# Side-chain changes in a minibinder against a DUF3144 protein

The target is a DUF3144 domain-containing protein from Alphaproteobacteria.

Target sequence: MTEESDELTLNTQIANQFINIANSLISDGKPAMAIASGLRHASANFSAFAIASSQLTPPPLDTLNSEFNELFTYYFERHRENTPNDLGLEALIEKAKNEI

Starting binder sequence: SSLRERAERLIAILIELAAAGDKLRKRIAKKEEEIAKGPDDPYNNMQKGVLAMLKRQLELVIETFNAVAAKLDKVLEEMKAQ

Co-folded model of the target and the binder:
Amino acid sequence: MTEESDELTLNTQIANQFINIANSLISDGKPAMAIASGLRHASANFSAFAIASSQLTPPPLDTLNSEFNELFTYYFERHRENTPNDLGLEALIEKAKNEI
Amino acid sequence: SSLRERAERLIAILIELAAAGDKLRKRIAKKEEEIAKGPDDPYNNMQKGVLAMLKRQLELVIETFNAVAAKLDKVLEEMKAQ
């Protein structure tokens, strides 16, 4: 019953803090794909640290991968539904620069 | 002739840039509304980054429009001098 409340879980609260950092990097002009790669790199490193520190053997990689796949699928569908058609801005800007 | 053809190309580019700017302004307004109405969750928080990207694109379009318009003014002055 409580899982549908408007209250954020700890995991969601922590994820929002990392998204705040990613948004700041976007504002600084870093490419979104590079930011996504960096987040995956950091997540793998810290997850391995936490699992090793908890002496969990074998490491639960199948569970971690399933959790990621479920989250990715959920967010990808939402982002895809909200992605408008490409405006061709890069080509248009290049065309304009060639004429000035 | 050659100046006239260049002026025509610059005008066409200005029309394209204006259309792109209008579409970006609409996307920005829609995104701002979605963010304001949405919950405080990671998906909605990520939309603030998308909004920042759209605003930078609009700034680039406006900057480019102004540069092309300035070039067109120069071309038109050169045509008047002929």
């Amino acid at each position: 019953m409580t899982e549908e409340s408007d209250e954020l879980t700890l995991n969601t609260q922590i994820a929002n803090q990392f998204i705040n950092i990613a948004n700041s990097l976007i504002s600084d002009g870093k490419p979104a794909m590079a930011i996504a790669s960096g987040l995956r790199h950091a997540s793998a490193n810290f997850s391995a640290f936490a699992i090793a520190s908890s002496q969990l053997t074998p490491p639960p990689l199948d569970t971690l991968n399933s959790e990621f796949n479920e989250l990715f699928t959920y967010y990808f569908e939402r982002h895809r539904e909200n992605t408008p058609n490409d405006l061709g801005l890069e080509a248009l800007i290049e065309k304009a620069k060639n004429e000035i | 002739s050659s100046l006239r053809e260049r002026a025509e190309r610059l005008i066409a580019i200005l029309i394209e840039l204006a259309a792109a700017g209008d579409k970006l302004r609409k996307r920005i307004a829609k995104k701002e509304e979605e963010i304001a109405k949405g919950p405080d969750d990671p998906y909605n928080n990520m939309q603030k980054g998308v909004l920042a990207m759209l605003k930078r694109q609009l700034e680039l379009v406006i900057e480019t429009f102004n540069a092309v318009a300035a070039k067109l003014d120069k071309v038109l002055e050169e045509m008047k001098a002929q």

All structures and effects described here are predictions from a structural model, plausible but not experimentally verified.

## 1. K31F

K31F, in the binder's first helix, is expected to reduce affinity relative to the starting design. Phenylalanine, like lysine, only grazes target Asn82. Meanwhile, binder Lys23 and Leu24 lose contact with target Leu87, and binder Arg27 loses its hydrogen bond to the target's Asn85 backbone, so the ring may disturb its neighbors. The starting design remains the current lead.

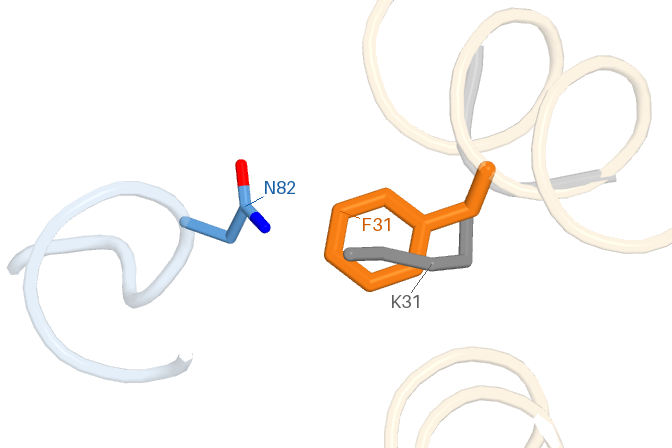
K31F beside target Asn82, with the old side chain gray, the new one orange and target residues blue. Throughout, dashed lines are the polar contacts of just the one model drawn; only those that persist from model to model count as bonds in the text.

## 2. R6H, Y43D, N45Y and M53W

This candidate, combining R6H in the first helix with Y43D, N45Y and M53W in the second, scores below the current lead. Asp43 forms a salt bridge with target Arg78 but gives up tyrosine's packing against target Tyr75 and His79. Trp53 largely loses methionine's contact with target Ile26, and Tyr45 trades side-chain hydrogen bonds for packing. His6 adds a hydrogen bond to target Glu99. Lost packing is a plausible cause, though no change is isolated.

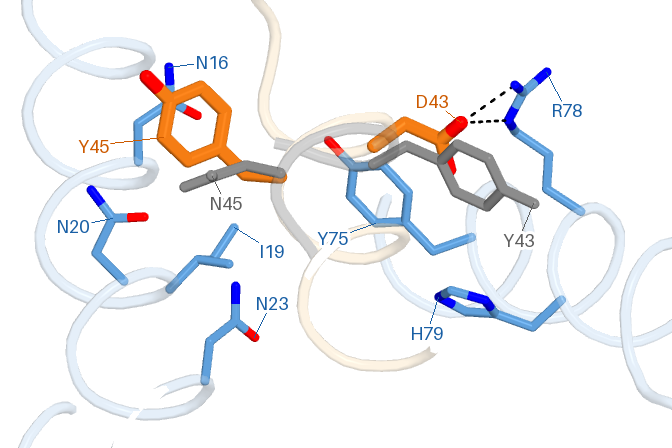
N45Y and Y43D with target Asn16, Asn20, Tyr75, Arg78 and His79.

## 3. R9V, L10F, I13Y and K31H

Together, R9V, L10F, I13Y and K31H, all in the first helix, give a predicted loss. Phe10 and Tyr13 extend their packing to target Ile100 and Leu92, respectively, while His31 stays peripheral. However, the salt bridges from binder position 9 to target Glu99 and from binder Glu16 to target Lys95 disappear. The extra aromatic surface apparently cannot replace these charge pairs.

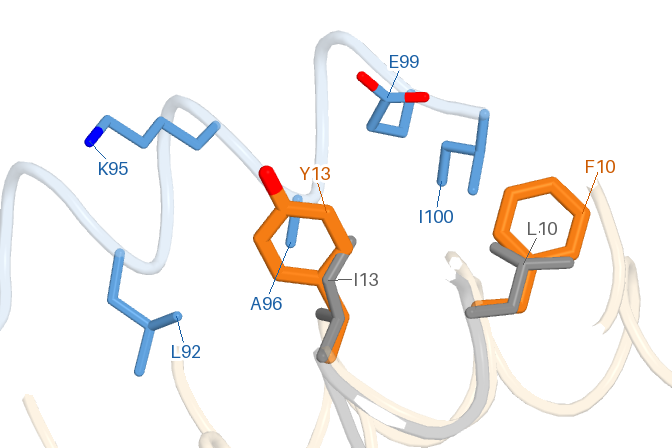
I13Y and L10F with target Leu92, Lys95, Ala96, Glu99 and Ile100.

## 4. A20L

A20L, in the first helix, leaves predicted affinity about the same. Leucine fills out alanine's marginal contacts with target Leu87, Leu89 and Leu92. The hydrophobic match looks suitable, and the contacts do not explain why it brings no benefit. Alanine stays.

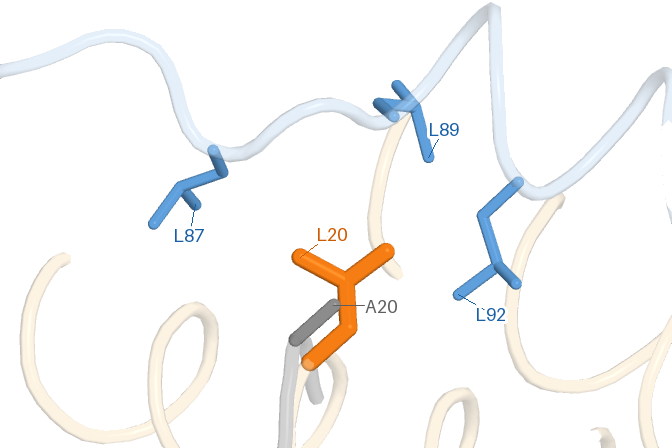
A20L with target Leu87, Leu89 and Leu92.

## 5. Y43F and N45Y

The pair Y43F and N45Y, early in the second helix, is favored by the calculation and becomes the current lead. Phe43 gives up tyrosine's hydrogen bonds to target Arg78 and Asn82 but packs against both, along with Tyr75 and His79, suggesting that the ring matters more than its hydroxyl. Tyr45 lies against target Asn16, Ile19 and Asn20, replacing asparagine's side-chain hydrogen bonds with packing. Their separate contributions are unknown.

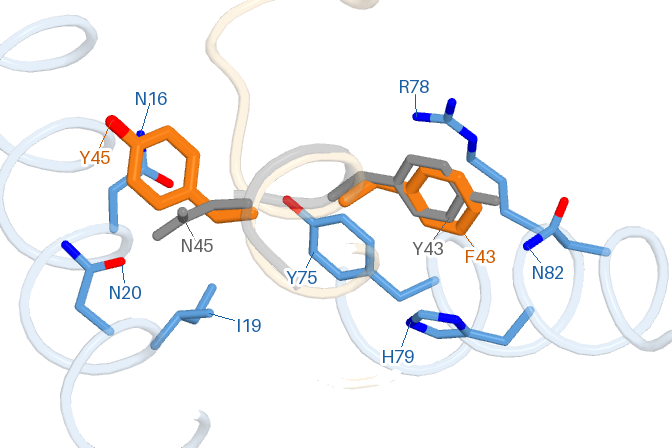
Y43F and N45Y with target Asn16, Ile19, Asn20, Tyr75, Arg78, His79 and Asn82.

## 6. R6K, Y45N, A52I and R56Q

R6K in the first helix, with Y45N, A52I and R56Q in the second, is expected to enhance affinity, and all four are carried forward. Lys6 adds a salt bridge to target Glu99, and the restored Asn45 again hydrogen-bonds to target Asn16 and Asn20. Ile52 packs against target Asn23, Ile26 and Ser27, a surface alanine hardly reached. Gln56 bonds to the target backbone at Ile26, where arginine used Ser27. Any of these could contribute.

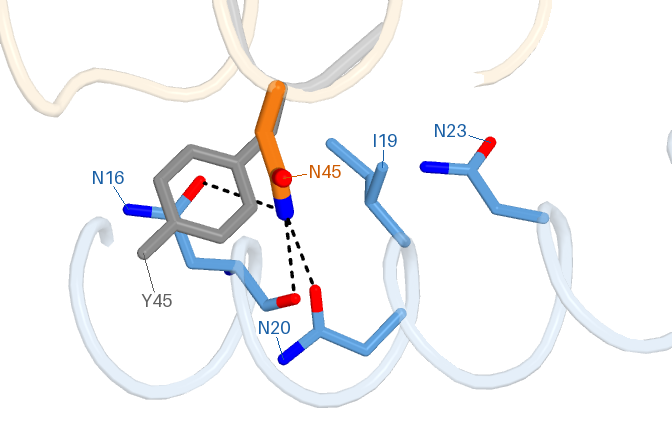
Y45N with target Asn16, Ile19, Asn20 and Asn23.

## 7. K23M

K23M, in the first helix, makes no appreciable difference to the calculation and is not retained. Both side chains rest against target Leu87, so this contact probably depends on their nonpolar length rather than on charge.

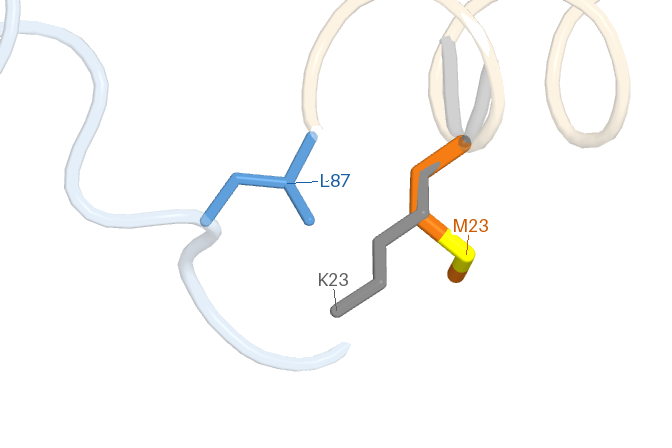
K23M with target Leu87.

## 8. F43W

With F43W, the candidate scores level with the current lead. Tryptophan covers the same target residues as phenylalanine: Tyr75, Arg78, His79 and Asn82. Elsewhere, binder Val61 gains contact with target Leu89, while binder Leu24 and Arg27 lose packing around target Leu87. The site seems to accept a larger ring without rewarding it, and Phe43 stays.

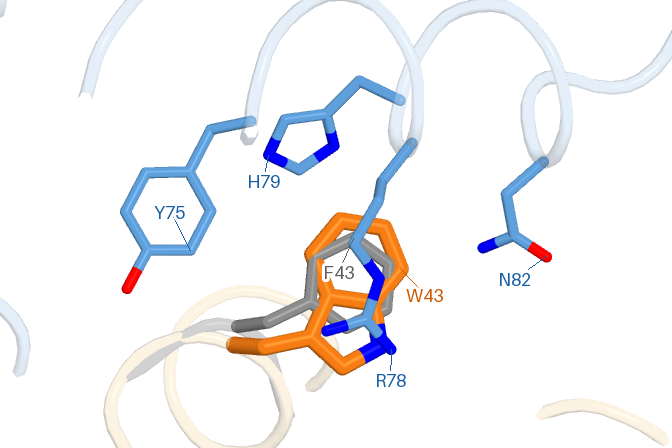
F43W with target Tyr75, Arg78, His79 and Asn82.

## 9. R9G, R27Q, P42D and F43W

The calculation disfavors R9G and R27Q in the first helix combined with P42D and F43W in the second. Gly9 abandons target Glu99, and Gln27 keeps target Pro84 but loses Asn85 and Leu87. Asp42 exchanges proline's packing on target Asn16 for a hydrogen bond to Tyr75. Since F43W alone is neutral, the other changes are the likelier cause, perhaps through the loss of the long arginines.

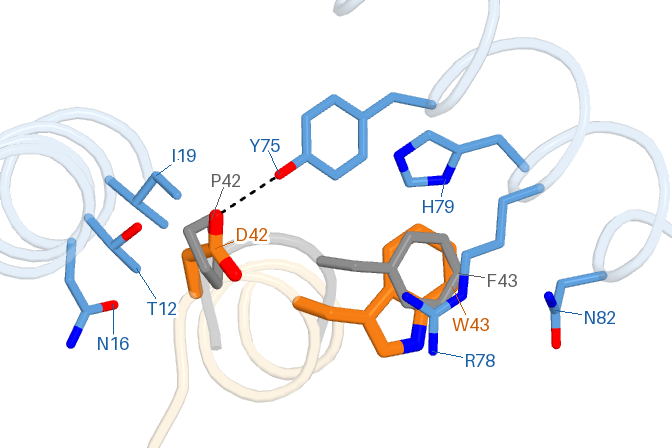
F43W and P42D with target Thr12, Asn16, Tyr75, Arg78, His79 and Asn82.

## 10. D41N

Predicted affinity is essentially unchanged by D41N, in the loop before the second helix. Aspartate only brushes target Leu8, Asn16 and Arg78, and asparagine just the first two. The charge seems to matter little in this candidate's setting, and Asp41 stays.

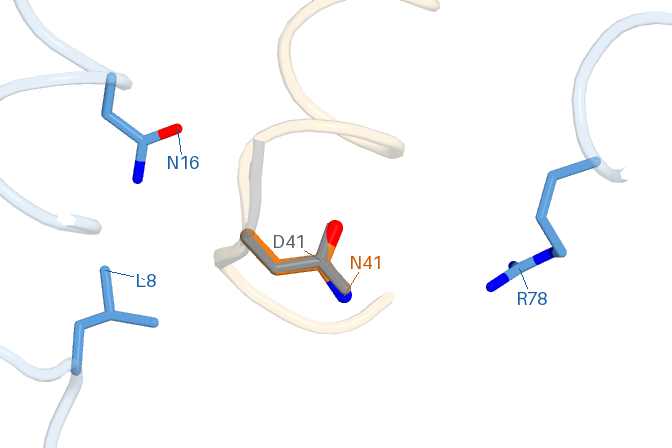
D41N near target Leu8, Asn16 and Arg78.

## 11. K71R

K71R, late in the second helix, brings neither a predicted gain nor a loss. Arginine packs against target Ile100 as lysine does, and its larger charged group finds no new partner. Lysine is kept.

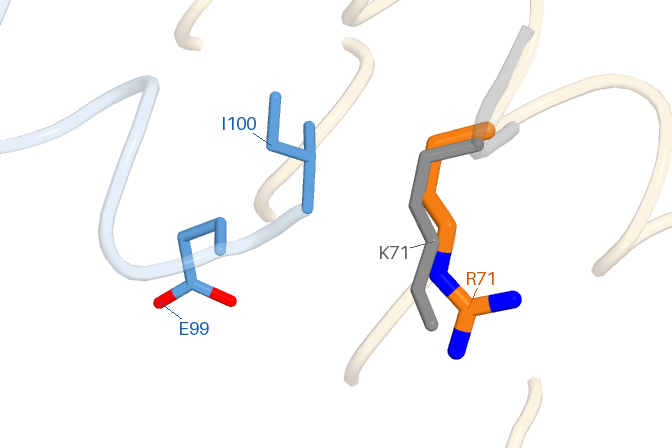
K71R with target Glu99 and Ile100.

## 12. F43Q

F43Q is expected to reduce affinity sharply. Glutamine still touches target Tyr75 and Arg78 but loses His79 and Asn82. The first helix also loses packing on target Leu87 and Leu89, although binder Arg27 gains a salt bridge to target Asp86. Tryptophan causes similar distant losses without penalty, which points to the missing aromatic face as the main cause.

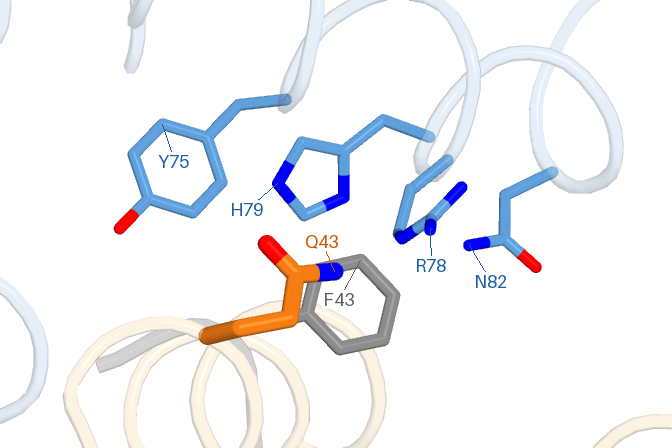
F43Q with target Tyr75, Arg78, His79 and Asn82.

## 13. K71H

The K71H candidate scores about the same as the current lead, which stands. Histidine preserves the packing on target Ile100, though binder Val68 slips away from target Ala96. With lysine, arginine and histidine all comparable, this position appears tolerant.

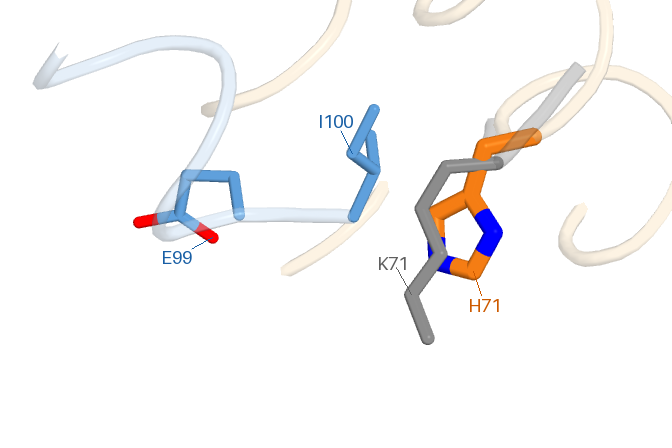
K71H with target Glu99 and Ile100.

## 14. Q56E

A predicted loss follows Q56E, in the middle of the second helix. Glutamine hydrogen-bonds to the backbone of target Ile26, whereas glutamate scarcely contacts Ile26 or Ser27. Glutamine and the earlier arginine can both donate to a backbone carbonyl; a charged carboxylate cannot, which probably accounts for the result.

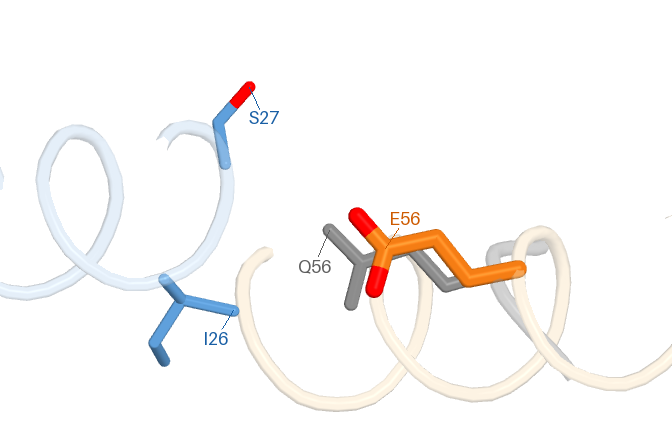
Q56E with target Ile26 and Ser27.

## 15. M46T

M46T, in the second helix, scores above the current lead and is adopted. Threonine packs against target His79, as methionine does. Binder Gln56 gains a hydrogen bond to the target's Ser27 backbone, while binder Gln47 loses one to target Asn82. The shorter side chain may let the helix settle better, but the contacts offer no clear explanation.

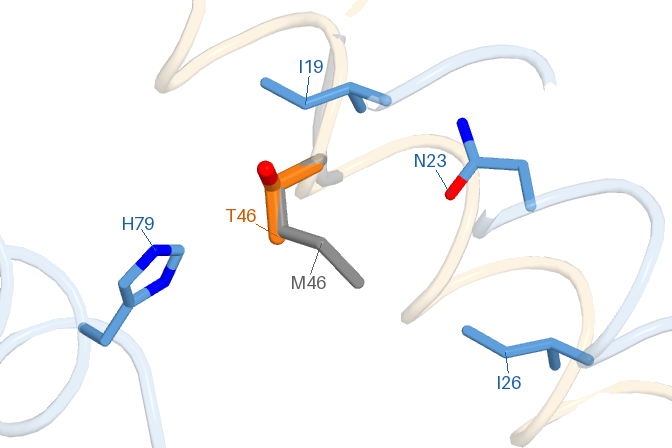
M46T with target Ile19, Asn23, Ile26 and His79.

## 16. F43S and L60F

F43S with L60F, both in the second helix, is strongly disfavored by the calculation. Serine retains target Tyr75 and Arg78 but loses His79 and Asn82, while Phe60 packs on target Ile93 as leucine does. The resemblance to F43Q implicates the missing ring, although a cost from L60F cannot be excluded.

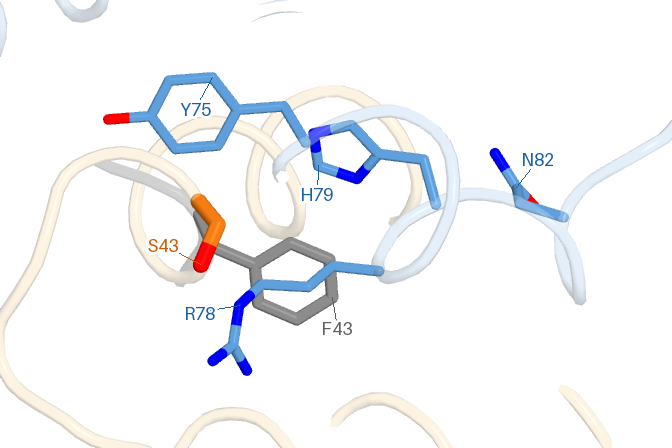
F43S with target Tyr75, Arg78, His79 and Asn82.

## 17. Q47T

Q47T, in the second helix, is expected to reduce affinity. Glutamine hydrogen-bonds to target His79, whereas threonine, probably too short to bridge the gap, makes no stable contact. A new bond from binder Lys31 to target Asn82 apparently does not compensate.

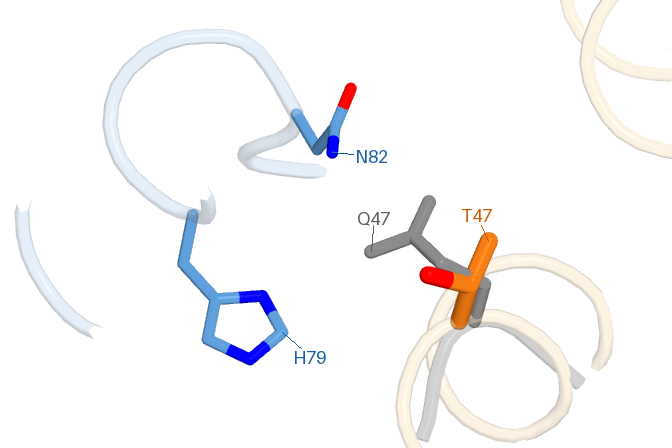
Q47T with target His79 and Asn82.

## 18. K6H, I13F, N45D and I52L

K6H and I13F in the first helix, together with N45D and I52L in the second, score below the current lead. His6 loses the salt bridge to target Glu99. Phe13 reaches target Leu92, but binder Glu16 loses its salt bridge to target Lys95, as it does in the Tyr13 candidate. Asp45 forfeits hydrogen bonds to target Asn16 and Asn20, and Leu52 keeps target Asn23 but loses Ile26 and Ser27. The cost may be shared among them.

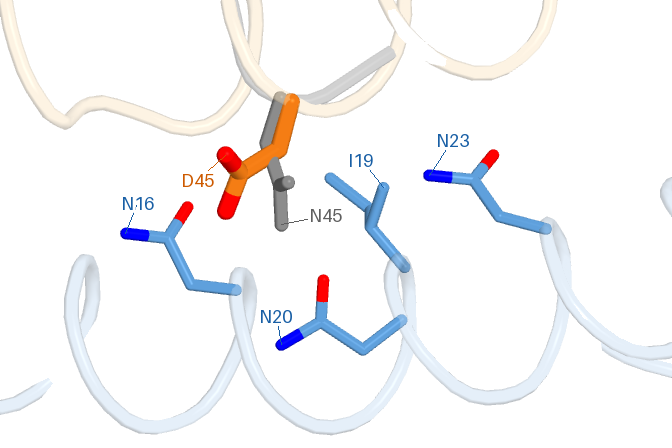
N45D with target Asn16, Ile19, Asn20 and Asn23.

## The final design and what the target favors

The best design is candidate 15, which carries R6K, Y43F, M46T, A52I and R56Q. It scores far above the starting design, and its interface is predicted with confidence.

Final binder sequence: SSLREKAERLIAILIELAAAGDKLRKRIAKKEEEIAKGPDDPFNNTQKGVLIMLKQQLELVIETFNAVAAKLDKVLEEMKAQ

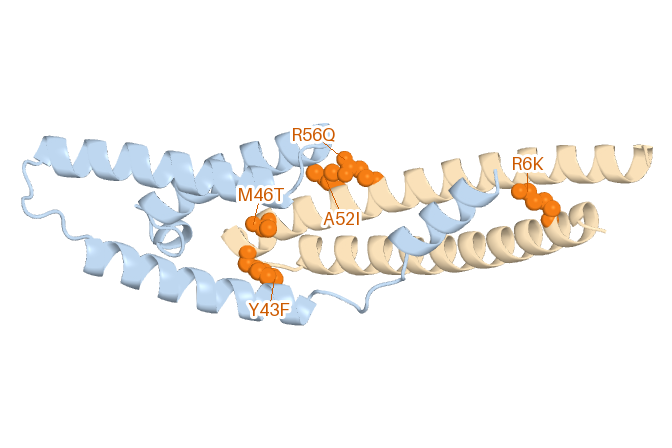
The final complex, with the target pale blue, the binder pale orange and side chains that differ from the start as orange spheres.

The predictions most clearly favor an aromatic ring at binder position 43, spanning target Tyr75, Arg78, His79 and Asn82. Phenylalanine and tryptophan serve about equally, whereas every candidate with a nonaromatic polar residue there is disfavored. Along the same helix, the calculation prefers threonine to methionine at 46, glutamine at 47 to reach target His79, and a hydrogen-bond donor at 56 for the target backbone at Ile26 and Ser27. Threonine at 47 and glutamate at 56 are predicted liabilities.

Evidence from combined changes is less direct. It supports binder Asn45 against target Asn16 and Asn20, Ile52 against target Ile26 and Ser27, and Arg27 along the target's Pro84–Leu87 loop. It also supports complementary charges, with binder Lys6 and Arg9 facing target Glu99 and binder Glu16 facing target Lys95. Aromatic residues at binder position 13 appear only in disfavored candidates that lose this last pair.

Binder Leu17, Leu24, Leu60 and Val68 cover the hydrophobic strip running from target Leu87 to Ile100, but the added bulk tried along it brings no predicted gain. Binder positions 20, 23 and 71 tolerate the alternatives tested, while phenylalanine at the peripheral position 31 is disfavored.